The target is ComGD, a competence type IV pilus minor pilin from Staphylococcus aureus.

Target sequence: MSIFLLLTMTSKGLSNLRVIDDEANIISFITELNYIKSQAIANQGYINVRFYENSDTIKVIENNKIRFLKLKVGKIINVAKVDIIAFDKKGNINKFGSITIDNNNSIYRIIFHIEKGRIRYEKL

Starting nanobody, numbered sequentially along the chain: QVQLQESGGGLVQAGGSLRLSCVASGRTVTFKKTVWFRQAPGKERKFVAAIAGSRTLYAESVKGRFTISRDNAKNTVHLQMNSLKPEDTAVYYCHSAFYGDDGTYWGKGTQVTVSS

The two are predicted to dock like this:
Amino acid sequence: MSIFLLLTMTSKGLSNLRVIDDEANIISFITELNYIKSQAIANQGYINVRFYENSDTIKVIENNKIRFLKLKVGKIINVAKVDIIAFDKKGNINKFGSITIDNNNSIYRIIFHIEKGRIRYEKL
Amino acid sequence: QVQLQESGGGLVQAGGSLRLSCVASGRTVTFKKTVWFRQAPGKERKFVAAIAGSRTLYAESVKGRFTISRDNAKNTVHLQMNSLKPEDTAVYYCHSAFYGDDGTYWGKGTQVTVSS
């Protein structure tokens, strides 16, 4: 559907596709976080994820190795009490909390749950 | 077609207050979100405060001192800044999106200078 919309779009149609891309970027970010959860389970070890306010960059720490993820659009504007989360070997997250992302057109809240490391989002 | 204009900046002594306004003009609009950013000389633009729907959010450095609010009747978002500190010195920008409009808009910025 989105590819068809892109192929036939007027200026208004292109604008609607851009809105879909903004939410898709949040979904893609959550997919990356869920992949990290799966890695913690598969490797039977903790993986730490650090968020930074005013940044599009996320730090991932597994054992002695560090790598970075980047938001495709926007920046994290609030981390409150969850500037670091950890996925354990069962896939749980070590704390409940949220981060807030300004995705240019909209503001999204990413919500971390402890049980099963469930990650949700809401548009503000 | 929509334009944002900040006002209310200026020079103020530490401990003082300023009220910034971000006014939308050009056509009738309804604010979806407004974010205030500030940029100190030689530094990156940083988040200050946001209002989206009925929710507000503040950077830790301004929480308790700054209040963001929206006057829907006047198409204006305000940033009340109390207990100002020299480290609050910056150019303040508003960035807004509107319902029914897929674009986002920046104001030109207003200078806030806090002397000790």

The structures and binding effects described here may be plausible, but all are computed predictions, not measurements.

Q: What do p.Lys33Arg in CDR1, p.Leu57Ala in CDR2 and p.Asp101Ser in CDR3 do to the starting nanobody?

A: Together they are predicted to destabilize the complex. Arg33 preserves the salt bridge to target Asp102, but Ala57 gives up leucine's packing against target Ile77, Asn78 and Thr100, and CDR3 loses contacts with target Asn105. The lost packing may be responsible, though no mutation is tested alone.

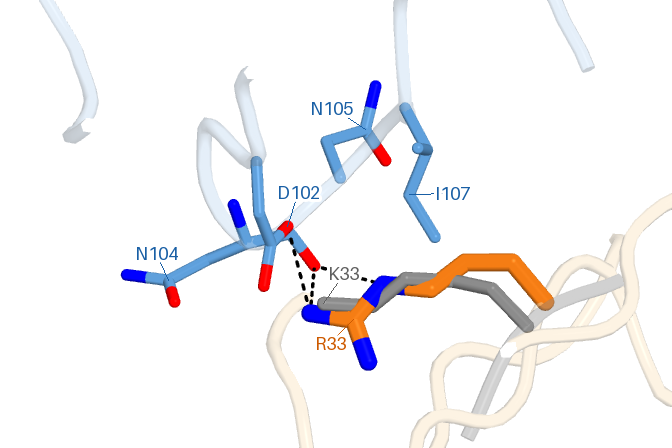
Binder p.Lys33Arg, with the old side chain gray, the new one orange, and target Asp102, Asn104, Asn105 and Ile107 blue. Only one of the repeated predictions is pictured each time, with dashes for its possible hydrogen bonds; the text goes by what most predictions agree on, which may be fewer bonds.

Q: How does the starting design respond to p.Leu57Tyr?

A: This mutation is computed to be strongly unfavorable. Leucine rests against target Ile77, Asn78 and Thr100, whereas the tyrosine variant has no reliable placement. The ring may be too bulky for this spot.

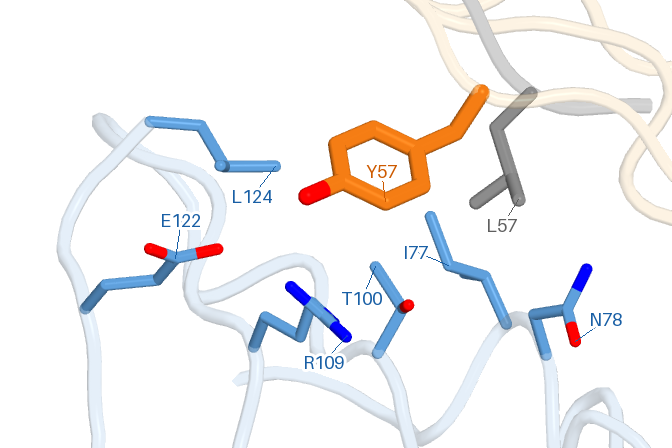
Binder p.Leu57Tyr near target Ile77, Asn78, Thr100 and Arg109.

Q: What about p.Lys33His, p.Tyr58His and p.Gly103Leu, one in each CDR?

A: The variant is expected to reduce affinity relative to the start. His33 trades the salt bridge with target Asp102 for a hydrogen bond, while His58 and Leu103 find no lasting partners. The nanobody shifts, gaining framework packing on target Ile77 and Asn78 but losing CDR3 contacts with target Asn105. Losing the charge pair may contribute.

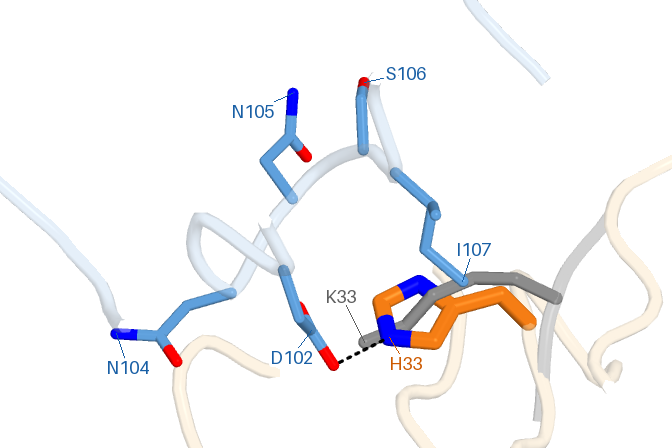
Binder p.Lys33His beside target Asp102, Asn104, Asn105 and Ile107.

Q: What happens when p.Asp102Arg reverses a charge in the binder's CDR3?

A: It is predicted to stabilize the complex, giving a new best design so far. The aspartate forms a salt bridge with target Arg18 and hydrogen bonds with target Ser15 and Asn105. Arginine instead lies against Ser15 and makes a backbone hydrogen bond with Arg18. These contacts do not readily explain the gain.

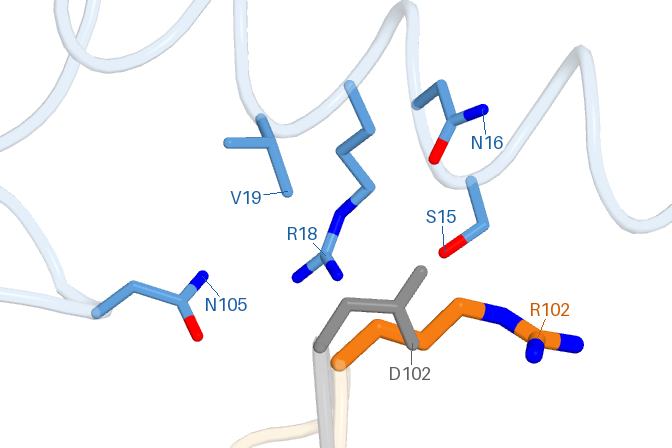
Binder p.Asp102Arg with target Ser15, Arg18 and Asn105.

Q: With binder Arg102 carried forward, what does p.Leu57Asp do?

A: The change is expected to enhance affinity and is kept. In this background, leucine only grazes the target. Aspartate hydrogen-bonds to target Asn78 and Thr100 and forms a salt bridge with target Arg109, which also gains a backbone hydrogen bond with binder Thr56. Some framework contacts with target Asn54 disappear, but a carboxylate appears to suit these polar strand residues.

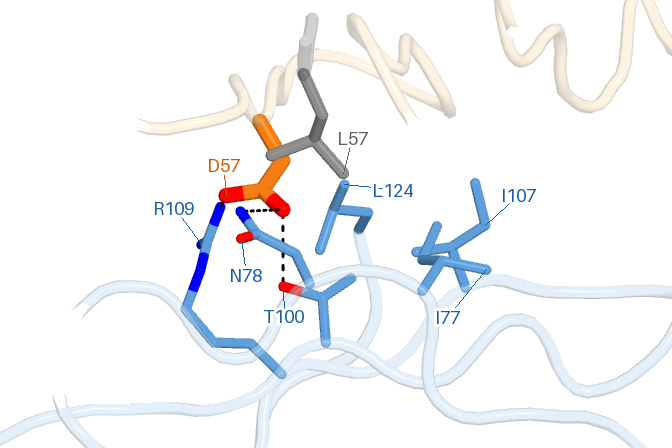
Binder p.Leu57Asp among target Ile77, Asn78, Thr100 and Arg109.

Q: The best design so far now carries Asp57 and Arg102. How does it take p.Ala50Arg, p.Arg102Ser and p.Thr104Gln?

A: The trio is predicted to destabilize the complex greatly, and no trustworthy binding geometry emerges. Beforehand, binder Ala50 brushes target Ile107, binder Arg102 lies near target Arg18, and binder Thr104 skims target Asn104. A long arginine at position 50 could crowd CDR2, but the three effects cannot be separated.

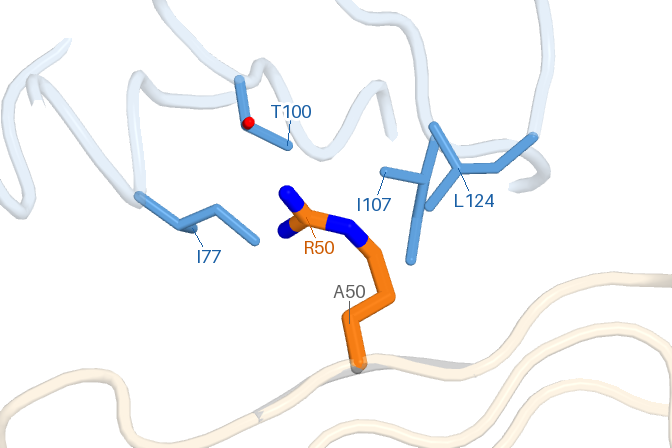
Binder p.Ala50Arg, laid onto the earlier pose, near target Ile77, Thr100 and Ile107.

Q: What is the effect of p.Ala59Asn in CDR2?

A: It is computed to be about neutral and is not kept. Alanine makes glancing contact with target Asn78, and asparagine adds only an equally faint touch on target Glu53.

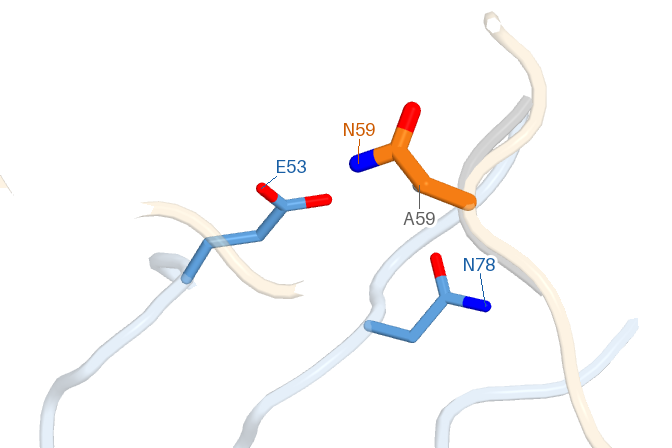
Binder p.Ala59Asn beside target Glu53 and Asn78.

Q: How does p.Asp57Thr fare?

A: A sharp reduction in affinity is expected. The variant cannot be placed with confidence. Threonine can hydrogen-bond, but it is branched and neutral, so it probably cannot replace aspartate's links to target Asn78, Thr100 and Arg109.

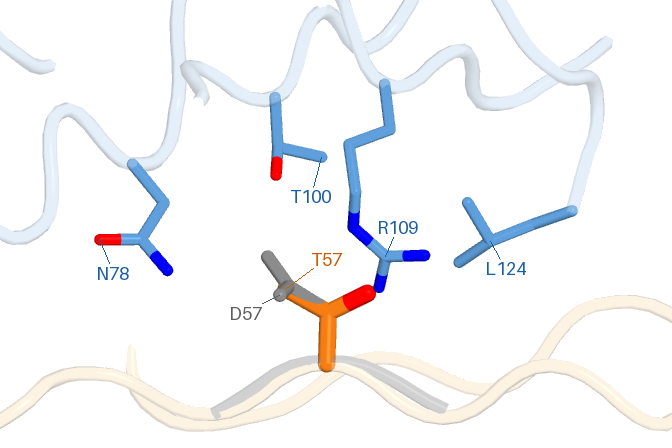
Binder p.Asp57Thr, overlaid on the earlier pose, with target Asn78, Thr100 and Arg109.

Q: And p.Asp57Ser?

A: This is also computed to be highly unfavorable, with no dependable pose. Serine lacks threonine's branch, so the shared problem is more likely the missing carboxylate opposite target Arg109.

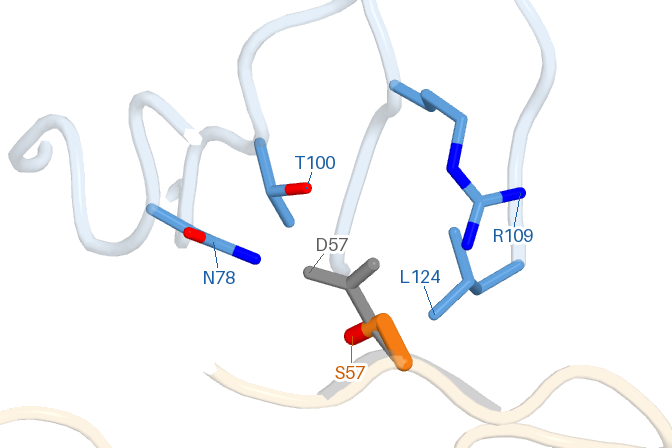
Binder p.Asp57Ser, overlaid on the earlier pose, with target Asn78, Thr100 and Arg109.

Q: What does p.Lys32Ser change in CDR1?

A: Predicted affinity is essentially unchanged, and Lys32 stays. Lysine hydrogen-bonds to the backbone of target Asn105, which serine hardly reaches, so that bond seems to contribute little.

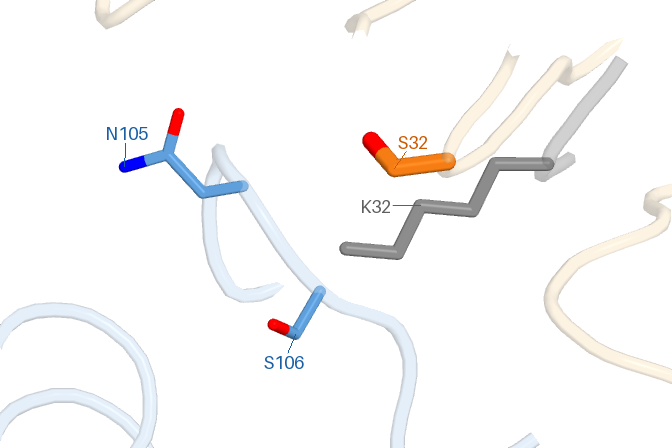
Binder p.Lys32Ser next to target Asn105 and Ser106.

Q: What follows from p.Arg55Gly in CDR2?

A: The complex is predicted to be about as stable as before, so Arg55 remains. Glycine gives up a salt bridge with target Glu122, a hydrogen bond to the backbone of target Lys123 and most of the packing on target Leu124. New contact between binder Ala52 and target Ile107 may compensate, or the arginine's contacts may be worth less than they appear.

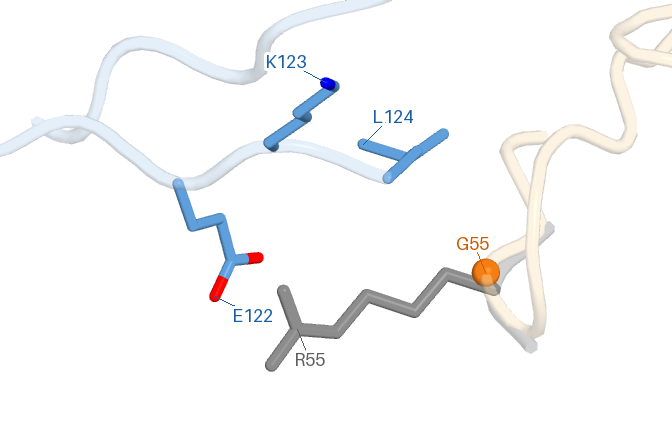
Binder p.Arg55Gly with target Glu122, Lys123 and Leu124.

Q: How do p.Asp57Asn, p.Ala59Leu and p.Arg102Lys work in combination?

A: They are expected to reduce affinity severely, and the binding mode becomes uncertain. Asparagine has aspartate's shape without the charge that pairs with target Arg109. That fits the threonine and serine results, although binder Leu59 and Lys102 may share the blame.

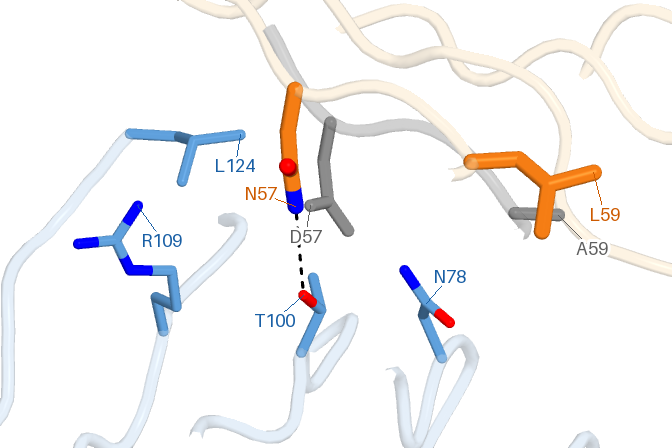
Binder p.Asp57Asn and p.Ala59Leu near target Asn78, Thr100 and Arg109.

Q: What about p.Asp57Glu?

A: The swap is computed to be unfavorable, though less so than the neutral replacements for aspartate. Glutamate retains the hydrogen bonds to target Asn78 and Thr100 and the salt bridge with target Arg109. Its extra methylene may alter the local fit, as binder Arg55 now sits close to the like-charged target Arg109.

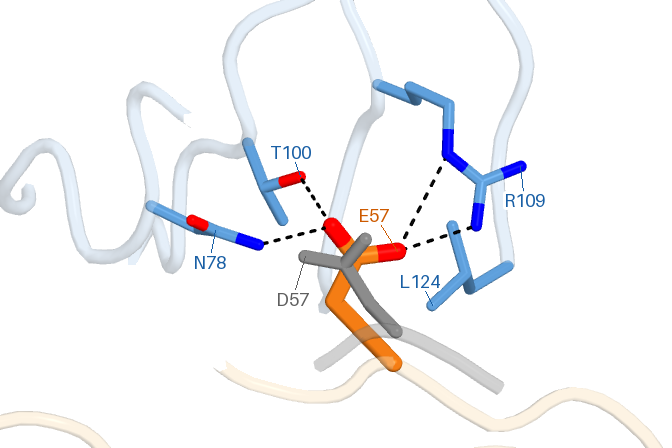
Binder p.Asp57Glu among target Asn78, Thr100 and Arg109.

Q: What do p.Ala50Ile, p.Ala52Leu and p.Thr56Ile do in CDR2?

A: Strong destabilization is predicted, leaving no credible pose. The two alanines lie by target Ile107 and Leu124, respectively, and binder Thr56 has a backbone hydrogen bond with target Arg109. Larger hydrophobic side chains may keep the loop from settling against these strands.

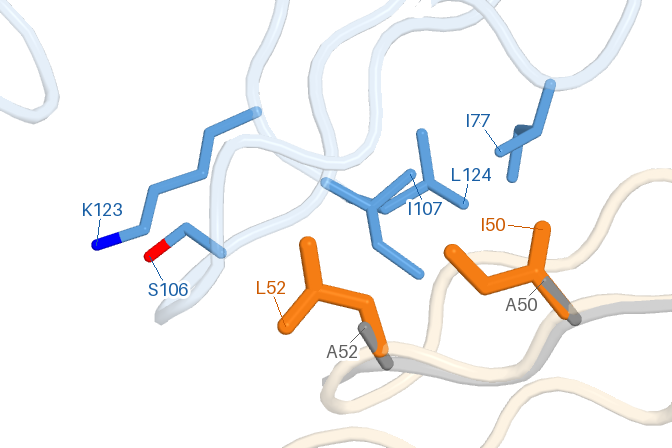
Binder p.Ala52Leu and p.Ala50Ile, laid onto the earlier pose, near target Ile77, Ile107 and Leu124.

Q: How does a variant with p.Ala50Pro, p.Arg55Ser and p.Asp57Gly compare?

A: It is computed to be far less favorable than the best design so far, and its placement is unresolved. It removes the side chains that pair with target Glu122 and Arg109. Since losing binder Arg55 alone is tolerated, the missing Asp57 or a proline-distorted backbone is the likelier cause.

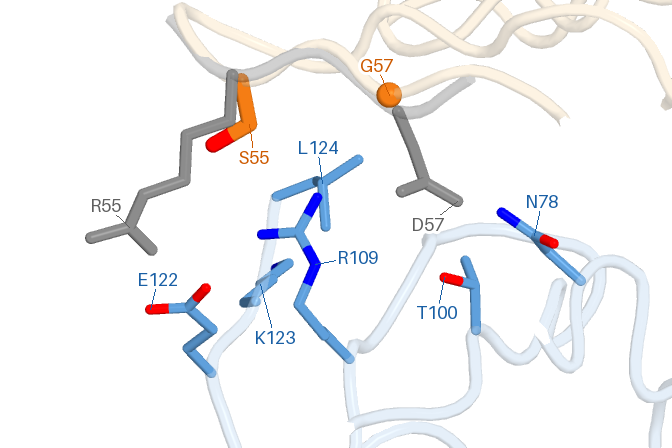
Binder p.Asp57Gly and p.Arg55Ser, laid onto the earlier pose, with target Asn78, Thr100, Arg109 and Glu122.

Q: What comes of p.Lys33Arg, p.Ser54Gly and p.Asp101Ser?

A: This set is predicted to stabilize the complex, and all three are kept. Arg33 maintains the salt bridge with target Asp102 and the packing on target Ile107, and now also lies against target Asp102 and Asn104. Its hydrogen bond moves from the backbone of Asn104 to the side chain. Binder positions 54 and 101 have no persistent target contact before or after.

The broad guanidinium group is a plausible contributor, but its effect is not isolated. Arg33 and Ser101 also appear in the first variant, which hints that Ala57 or the different background is the trouble there.

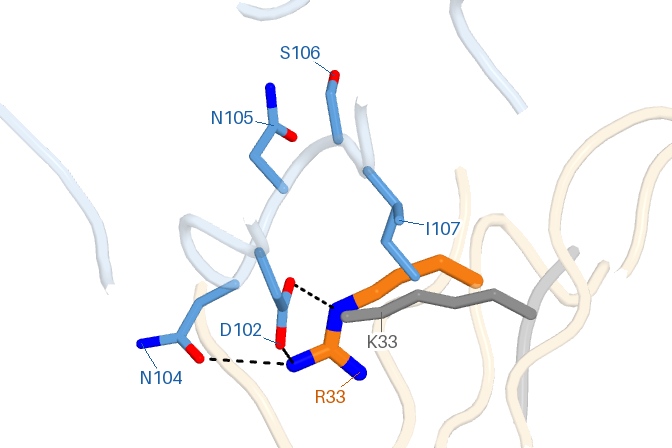
Binder p.Lys33Arg with target Asp102, Asn104, Asn105 and Ile107.

That variant is the best overall. It carries p.Lys33Arg, p.Ser54Gly, p.Leu57Asp, p.Asp101Ser and p.Asp102Arg, and is computed to be far more favorable than the start, with a confidently modelled interface.

Final sequence: QVQLQESGGGLVQAGGSLRLSCVASGRTVTFKRTVWFRQAPGKERKFVAAIAGGRTDYAESVKGRFTISRDNAKNTVHLQMNSLKPEDTAVYYCHSAFYGSRGTYWGKGTQVTVSS

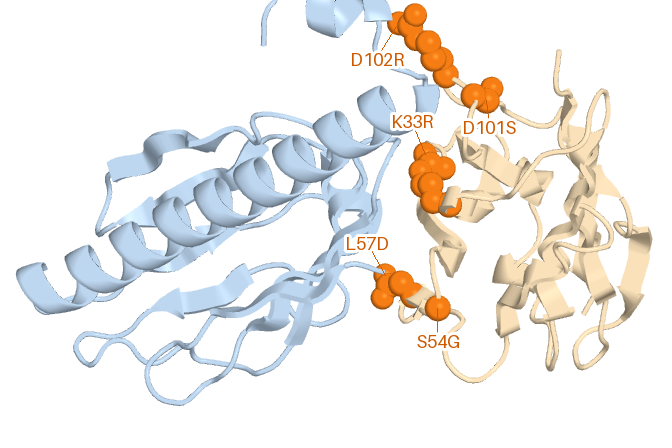
The final complex, with the target pale blue, the binder pale orange and side chains that differ from the start as orange spheres.

For a ComGD binder, the predictions most clearly favor a short acidic side chain at position 57, where aspartate engages target Asn78, Thr100 and Arg109 at once. They also favor a positive residue at binder position 33, opposite target Asp102, and arginine over aspartate at binder position 102, for reasons that remain unclear. Binder Phe47 and Ala52 supply packing on target Ile77 and Leu124, respectively, while binder positions 32, 55 and 59 each tolerate the single mutation tried.

The predictions argue against neutralizing or lengthening binder Asp57, or putting tyrosine there. More tentatively, because the evidence comes from combined mutations, they favor keeping binder positions 50 and 52 small.